A tryptophan sits on a strand near the N-terminus of the target, a PPM-type phosphatase domain from Myxococcota, offering a broad aromatic face to a 64-residue minibinder. Every structure and binding outcome here is computed, not measured.

Target sequence: MSVAWLSRPREGESVNGDAVIVRRHGDAVLVAVVDALGHGPKAAEVAEASTEWLAAAHDVGGAPSLIAGLHKHLQGTRGAAALLLVISSTGLEACSVGNVELRSGTGKLPFVLTPGVLGVRLRQPKICVSPSLIADRFVLHSDGISGRFDLKAHRSLAPPAVATQIFGSHRHAHDDATVVVVDVA

Starting binder: RRPVVFAPGDLRRNFAFFLDLDKNELTIYAVEGGKLRELATIPVRDDRRSLRRRIRRIIRRFRR

Modelled complex:
Amino acid sequence: MSVAWLSRPREGESVNGDAVIVRRHGDAVLVAVVDALGHGPKAAEVAEASTEWLAAAHDVGGAPSLIAGLHKHLQGTRGAAALLLVISSTGLEACSVGNVELRSGTGKLPFVLTPGVLGVRLRQPKICVSPSLIADRFVLHSDGISGRFDLKAHRSLAPPAVATQIFGSHRHAHDDATVVVVDVA
Amino acid sequence: RRPVVFAPGDLRRNFAFFLDLDKNELTIYAVEGGKLRELATIPVRDDRRSLRRRIRRIIRRFRR
Repeated sequence: MSVAWLSRPREGESVNGDAVIVRRHGDAVLVAVVDALGHGPKAAEVAEASTEWLAAAHDVGGAPSLIAGLHKHLQGTRGAAALLLVISSTGLEACSVGNVELRSGTGKLPFVLTPGVLGVRLRQPKICVSPSLIADRFVLHSDGISGRFDLKAHRSLAPPAVATQIFGSHRHAHDDATVVVVDVA
Repeated sequence: RRPVVFAPGDLRRNFAFFLDLDKNELTIYAVEGGKLRELATIPVRDDRRSLRRRIRRIIRRFRR
């Protein structure tokens, strides 16, 4: 399993309101993208608080409990959107609150966004579960990246090259922008 | 054991990161004109602060 990413602050900012975390615990791997509301130093503080909490959480085996815990941790802040992808030997769980998007290379993942803002308002999170261990490529991106990329055009490329080409061609420079490419063999 | 990576705020250049979870290695690239140039490959350890400090040091040397 491998993970490639690029993340840059909005043009004119020196700190990033987006963040990426990759964490292993046992046979589970968490890949998360946090998109804190707004931009600049206050958004960067929320993104940092989010990744610090996810790094310290007891385990990575439960997307529902991680989302609920993160929501509680961010109360009183301006909040964040986030996507959590948990991959293990038994399959995957994915949950996105807000507008962080997930694309599967096979296109067979029944992924649905959950409306809300972590730390502000959260209804019941919609958890995507797949018991499949089939090799796939996932792309996670914040709204600073347009979803108009064609993942089939990148099929032969290694993850760093895919992430770089998506970022170079689909970045909105007026936003914090993040793309993550996950290969599962 | 628990790799946690944050993107640094270097506004003059883009960086790309590649984590191989089988080898437990992080590769750092400079992105120049849409092309990747490898800067370093480092082992990933449990200490987040040490990893973040090493990444920053590599990036600072390249920023010129």

The binder's F17 and L19 pair through their backbones with the target's W5 and V3. Mutations are always in the binder, and each variant is compared with the parent sequence, the best design up to that point.

## Variant 1

After R1W, F17V and L21D, is the binder predicted to attach better? No, far less well. Binder L21 lies against the target's M1, R24 and V29; aspartate forms a salt bridge with R24 but gives up V29. Binder V17 keeps its contacts with target W5, though binder L19 loses its own, and the new tryptophan rests on target R23 and H25. Putting charge into a partly nonpolar patch may be costly, but no mutation is tested alone.

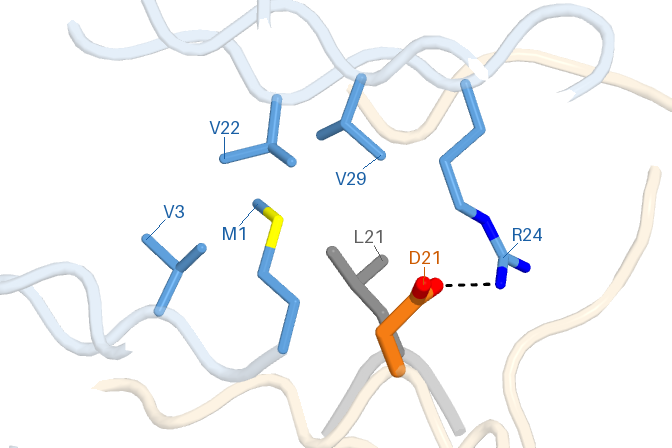
L21D beside target M1, V3, V22, R24 and V29, with the old side chain gray, the new one orange and target residues blue. Throughout, dashed lines are the polar contacts of just the one model drawn; some don't hold up in repeat predictions, and the text doesn't count them.

## Variant 2

Do R2W, F18I and G34S make a weaker binder? No, predicted binding is about unchanged. Isoleucine covers the same target residues as binder F18: S2, A4, P159 and P160. This suggests the patch does not require a ring. Binder W2 leans on target R24, whereas the arginine sat near the like-charged R23. Binder S34 makes no lasting contact.

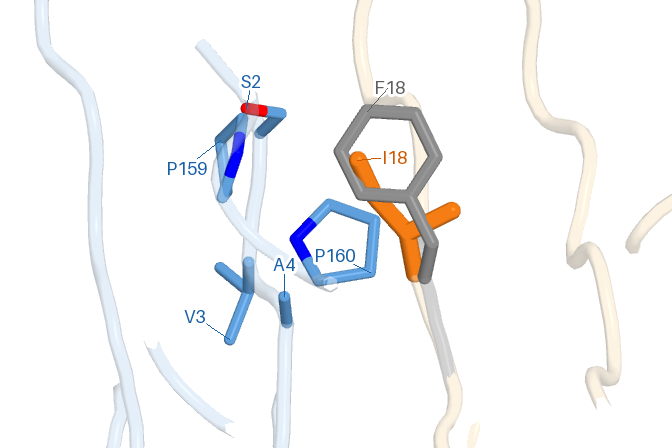
F18I with target S2, V3, A4, P159 and P160.

## Variant 3

How do L11I, F18Y and E38P look for binding? Unremarkable, with the prediction much the same. Binder Y18 keeps the phenylalanine's packing and adds a hydrogen bond to target S2, which may merely replace one to water. Binder position 11 still only grazes target R8 and P9, and position 38 stays clear of the target.

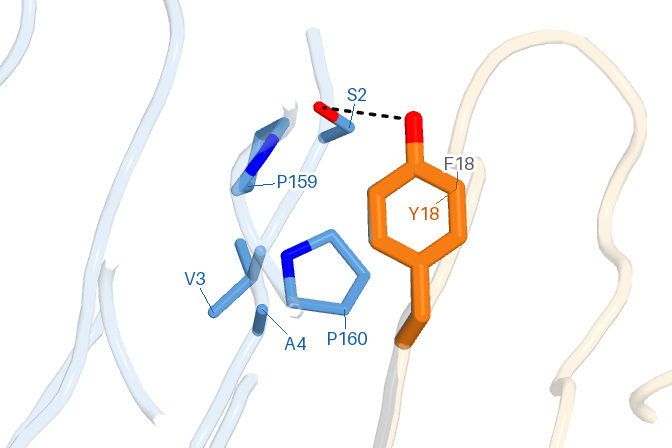
F18Y with target S2, V3, A4, P159 and P160.

## Variant 4

Does the N14E variant lose affinity? No, predicted affinity is preserved. On the binder's first strand, N14 hydrogen-bonds to target R8. Glutamate forms salt bridges with R8 and R171 and touches F167, while binder F6 leaves target T51. The charges match, but the cost of shedding water may cancel their attraction.

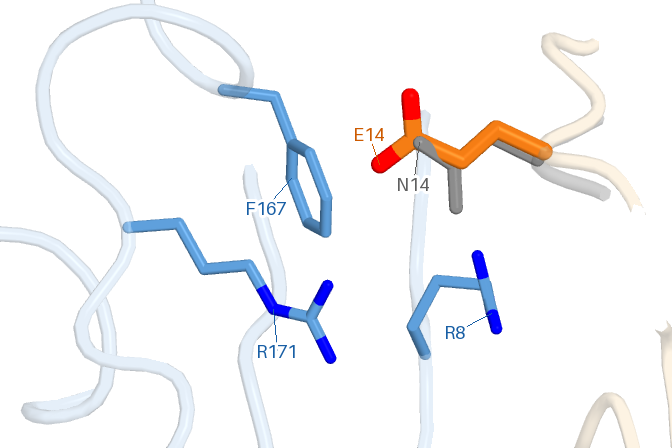
N14E with target R8, F167 and R171.

## Variant 5

With R2P, L11I and F18Y, should the binder attach better? No, it is modelled to attach about as before. Proline removes the positive charge near target R23 but makes no steady contact. Binder I11 now packs against target P9 and S14 and bonds through its backbone to R8, and binder Y18 again bonds to S2. These additions bring no net gain.

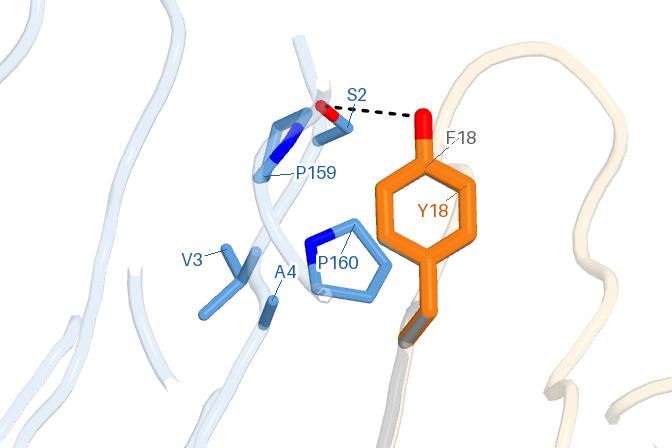
F18Y with target S2, V3, A4, P159 and P160.

## Variant 6

Do R1H, D22E and R48K weaken the binder? No, computed binding holds roughly level. On the binder's helix, R48 forms a salt bridge with target E52 and lies against A55; lysine only brushes E52. Binder E22 loses the aspartate's hydrogen bond to the backbone of target M1, and binder H1 has no stable partner. The lost contacts appear to contribute little.

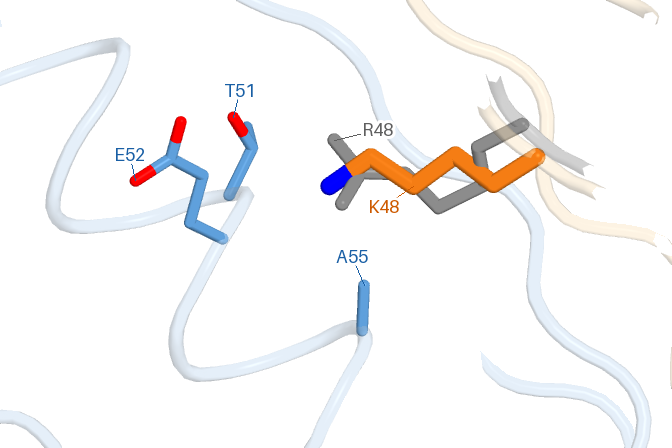
R48K with target T51, E52 and A55.

## Variant 7

How do R2D, R13G and P43D look for binding? Promising: predicted binding improves, and this becomes the parent sequence. In place of an arginine near target R23, binder D2 packs against R24 and H25 and hydrogen-bonds to the backbone of G26. Binder G13 keeps the backbone bond to target R8, and binder D43 is away from the interface. The binder's P3, V4 and L26 gain packing on target R24, A55 and W5, respectively, although a few other contacts lapse. An acid plausibly suits this basic stretch, but its share of the gain is not isolated.

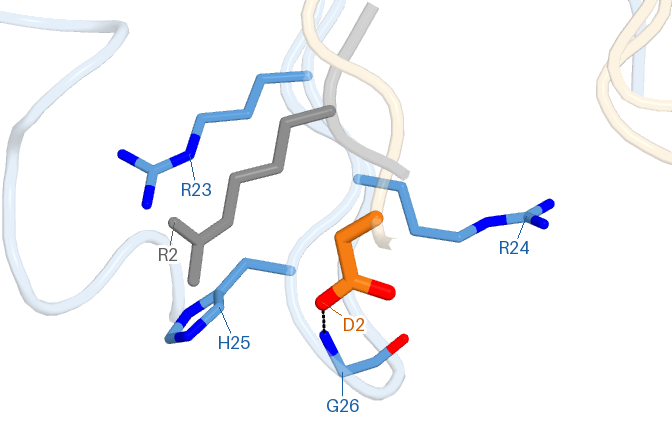
R2D with target R23, R24, H25 and G26.

## Variant 8

Does the V31P variant lose affinity? Yes, the prediction is a loss. On the binder's second strand, V31 rests against target T164, and proline loses that contact. Proline also lacks a backbone NH, so it may disturb the binder's own sheet.

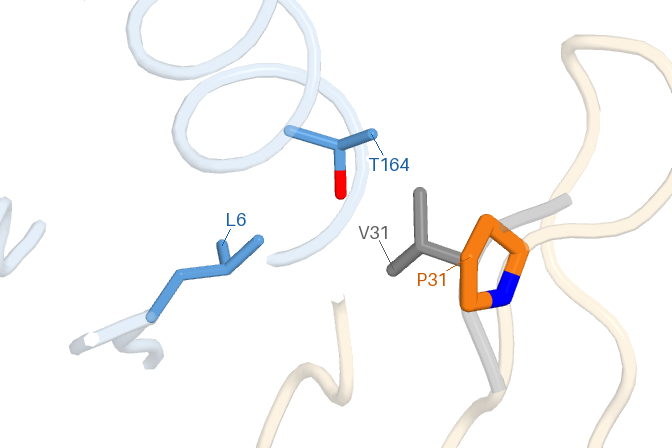
V31P with target L6 and T164.

## Variant 9

After R48A, does the binder attach better? No, about as before in the model. Alanine gives up both the salt bridge to target E52 and the packing on A55. As the lysine variant suggested, binder R48 seems dispensable, perhaps because water competes well for these charges.

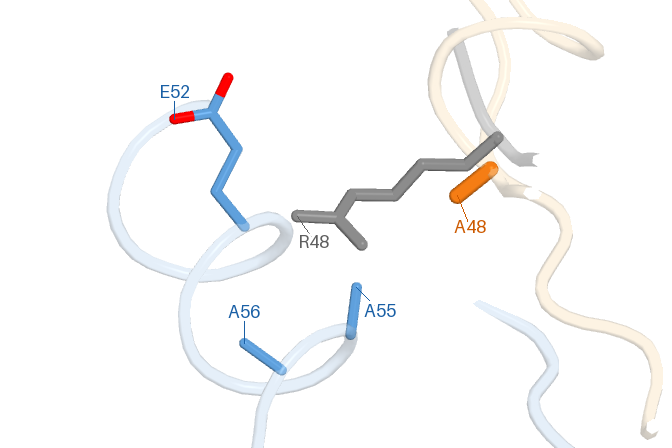
R48A with target E52, A55 and A56.

## Variant 10

Does L19K make a weaker binder? Yes, it is predicted to be weaker. Lysine keeps the backbone pairing with target V3 but loses the leucine's packing on V22. Binder P3 also lets go of target R24, and binder F18 of A4. A charged side chain probably fits poorly among these nonpolar neighbours.

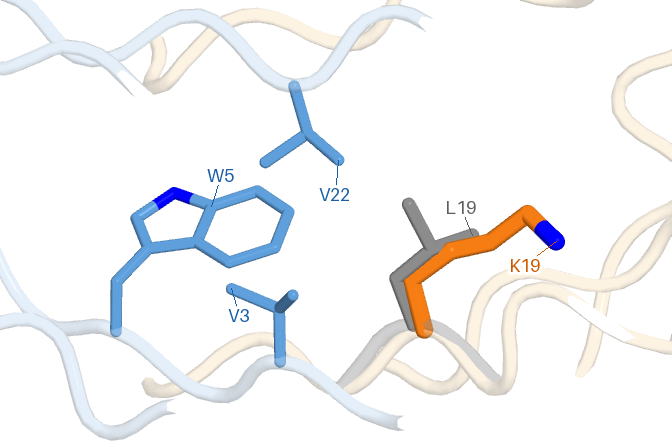
L19K with target V3, W5 and V22.

## Variant 11

How does V5A look for binding? Poor; modelled binding deteriorates. In the binder's N-terminal loop, V5 packs against target W5 and makes a backbone hydrogen bond with V22. Alanine loses both, and binder V4 slips off target A55. A methyl group seems too small to hold the loop in place.

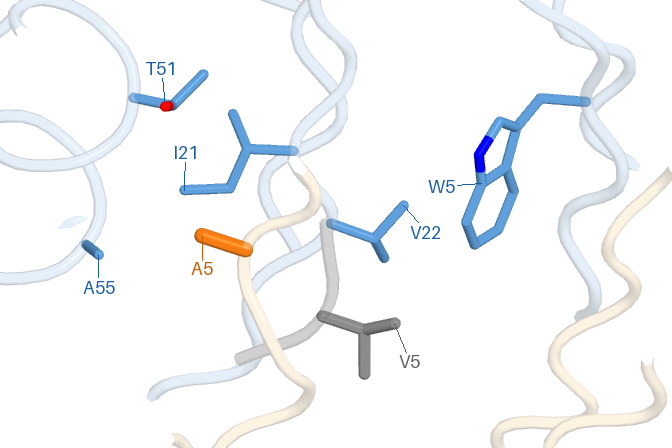
V5A with target W5, I21, V22, T51 and A55.

## Variant 12

Does the V5R variant lose affinity? Yes, computed affinity falls. Arginine reaches target I21 and forms a salt bridge with E48, but it too loses the W5 packing and the V22 backbone bond. The binder's D2 and P3 also give up contacts with target R24 and G26. With both a smaller and a longer, charged residue faring worse, the valine's compact nonpolar shape probably anchors the loop.

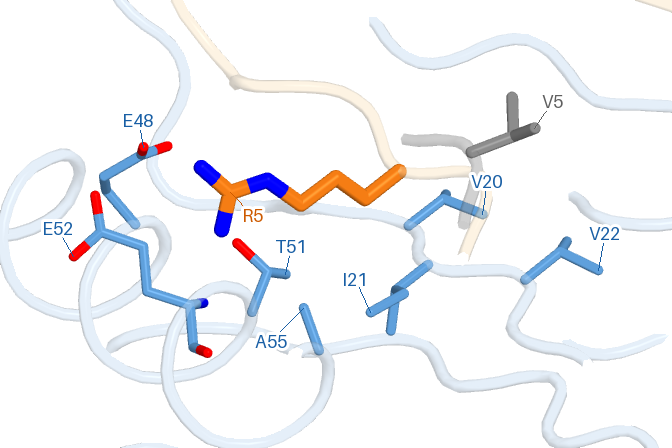
V5R with target V20, I21, V22, E48, T51, E52 and A55.

## Variant 13

After G9N, is the binder expected to attach better? Yes, and the mutation joins the parent sequence. Binder position 9 keeps its backbone hydrogen bond with target N16, and binder L11 gains one to R8. Asparagine may steady the loop by being less flexible than glycine. The contacts alone do not explain the gain, since the same L11 bond also appears with L19K.

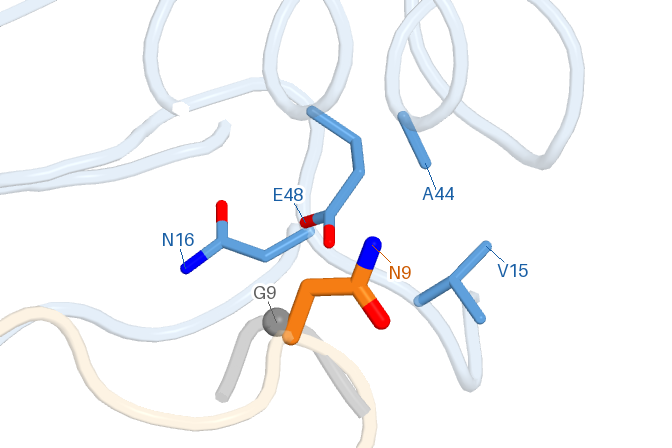
G9N with target V15, N16, A44 and E48.

## Variant 14

Does F6Y weaken the binder? No, predicted binding is essentially unchanged. In the binder's loop, F6 lies against target I21, T51 and E52. Tyrosine keeps I21 and E52 and trades the T51 contact for a hydrogen bond to E52, apparently an even exchange.

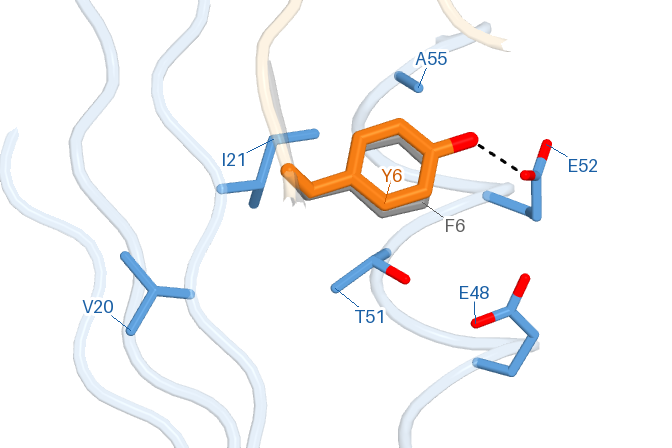
F6Y with target V20, I21, E48, T51, E52 and A55.

## Variant 15

How do P3Q, G13E and R48Y look for binding? Poor; predicted binding declines. Binder Q3 keeps the backbone bond with target R24 but loses the proline's packing. Binder E13 loses its backbone bond to target R8, and binder Y48 only skims A55, with no salt bridge to E52. Binder D2 swaps target R24 and G26 for a salt bridge with R23. Since position 48 tolerates alanine, the loop mutations are likelier causes, though none is isolated.

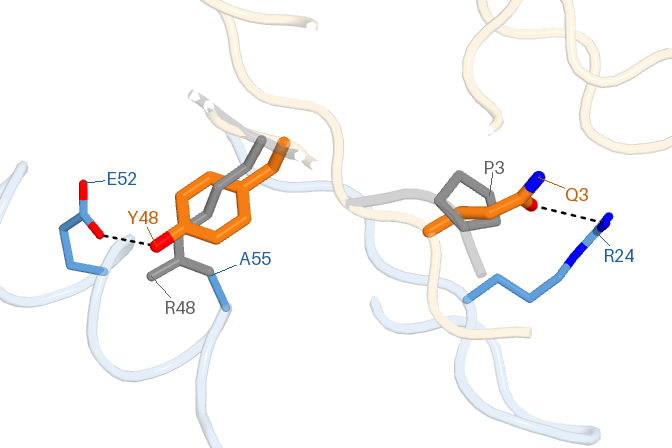
P3Q and R48Y with target R24, E52 and A55.

## What the target asks of a binder

The best design is variant 13, carrying R2D, G9N, R13G and P43D. It is predicted to bind far better than the start, with a confidently modelled interface.

Final binder: RDPVVFAPNDLRGNFAFFLDLDKNELTIYAVEGGKLRELATIDVRDDRRSLRRRIRRIIRRFRR

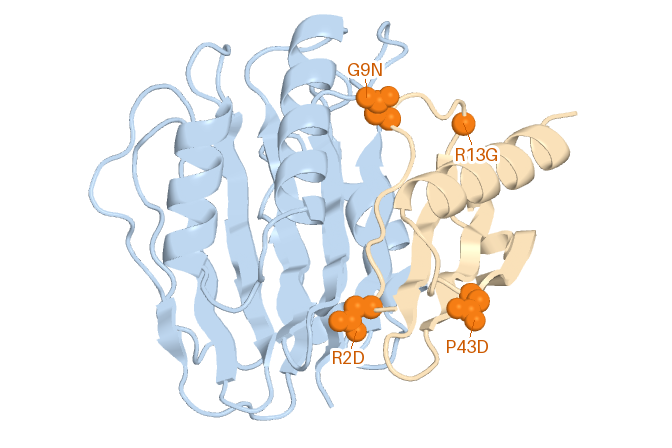
The whole final complex, with the target pale blue, the binder pale orange and side chains that differ from the start as orange spheres.

The predictions favor a binder whose backbone pairs with target M1, V3 and W5, while an N-terminal loop bonds to V22, R24, N16 and R8. Nonpolar side chains appear to carry the interface: binder V5 on target W5, L19 on V22, V31 on T164 and, less certainly, L21 on M1 and V29. Binder position 18 accepts phenylalanine, tyrosine or isoleucine, and position 6 either aromatic ring tried. In the loop, the favored combination is D2, P3, N9 and G13.

The predictions argue against charge at binder positions 5, 19 and possibly 21, against shrinking V5, and against proline at position 31. Salt bridges count for little here: adding them at binder position 14 or removing one at 48 leaves modelled binding about the same.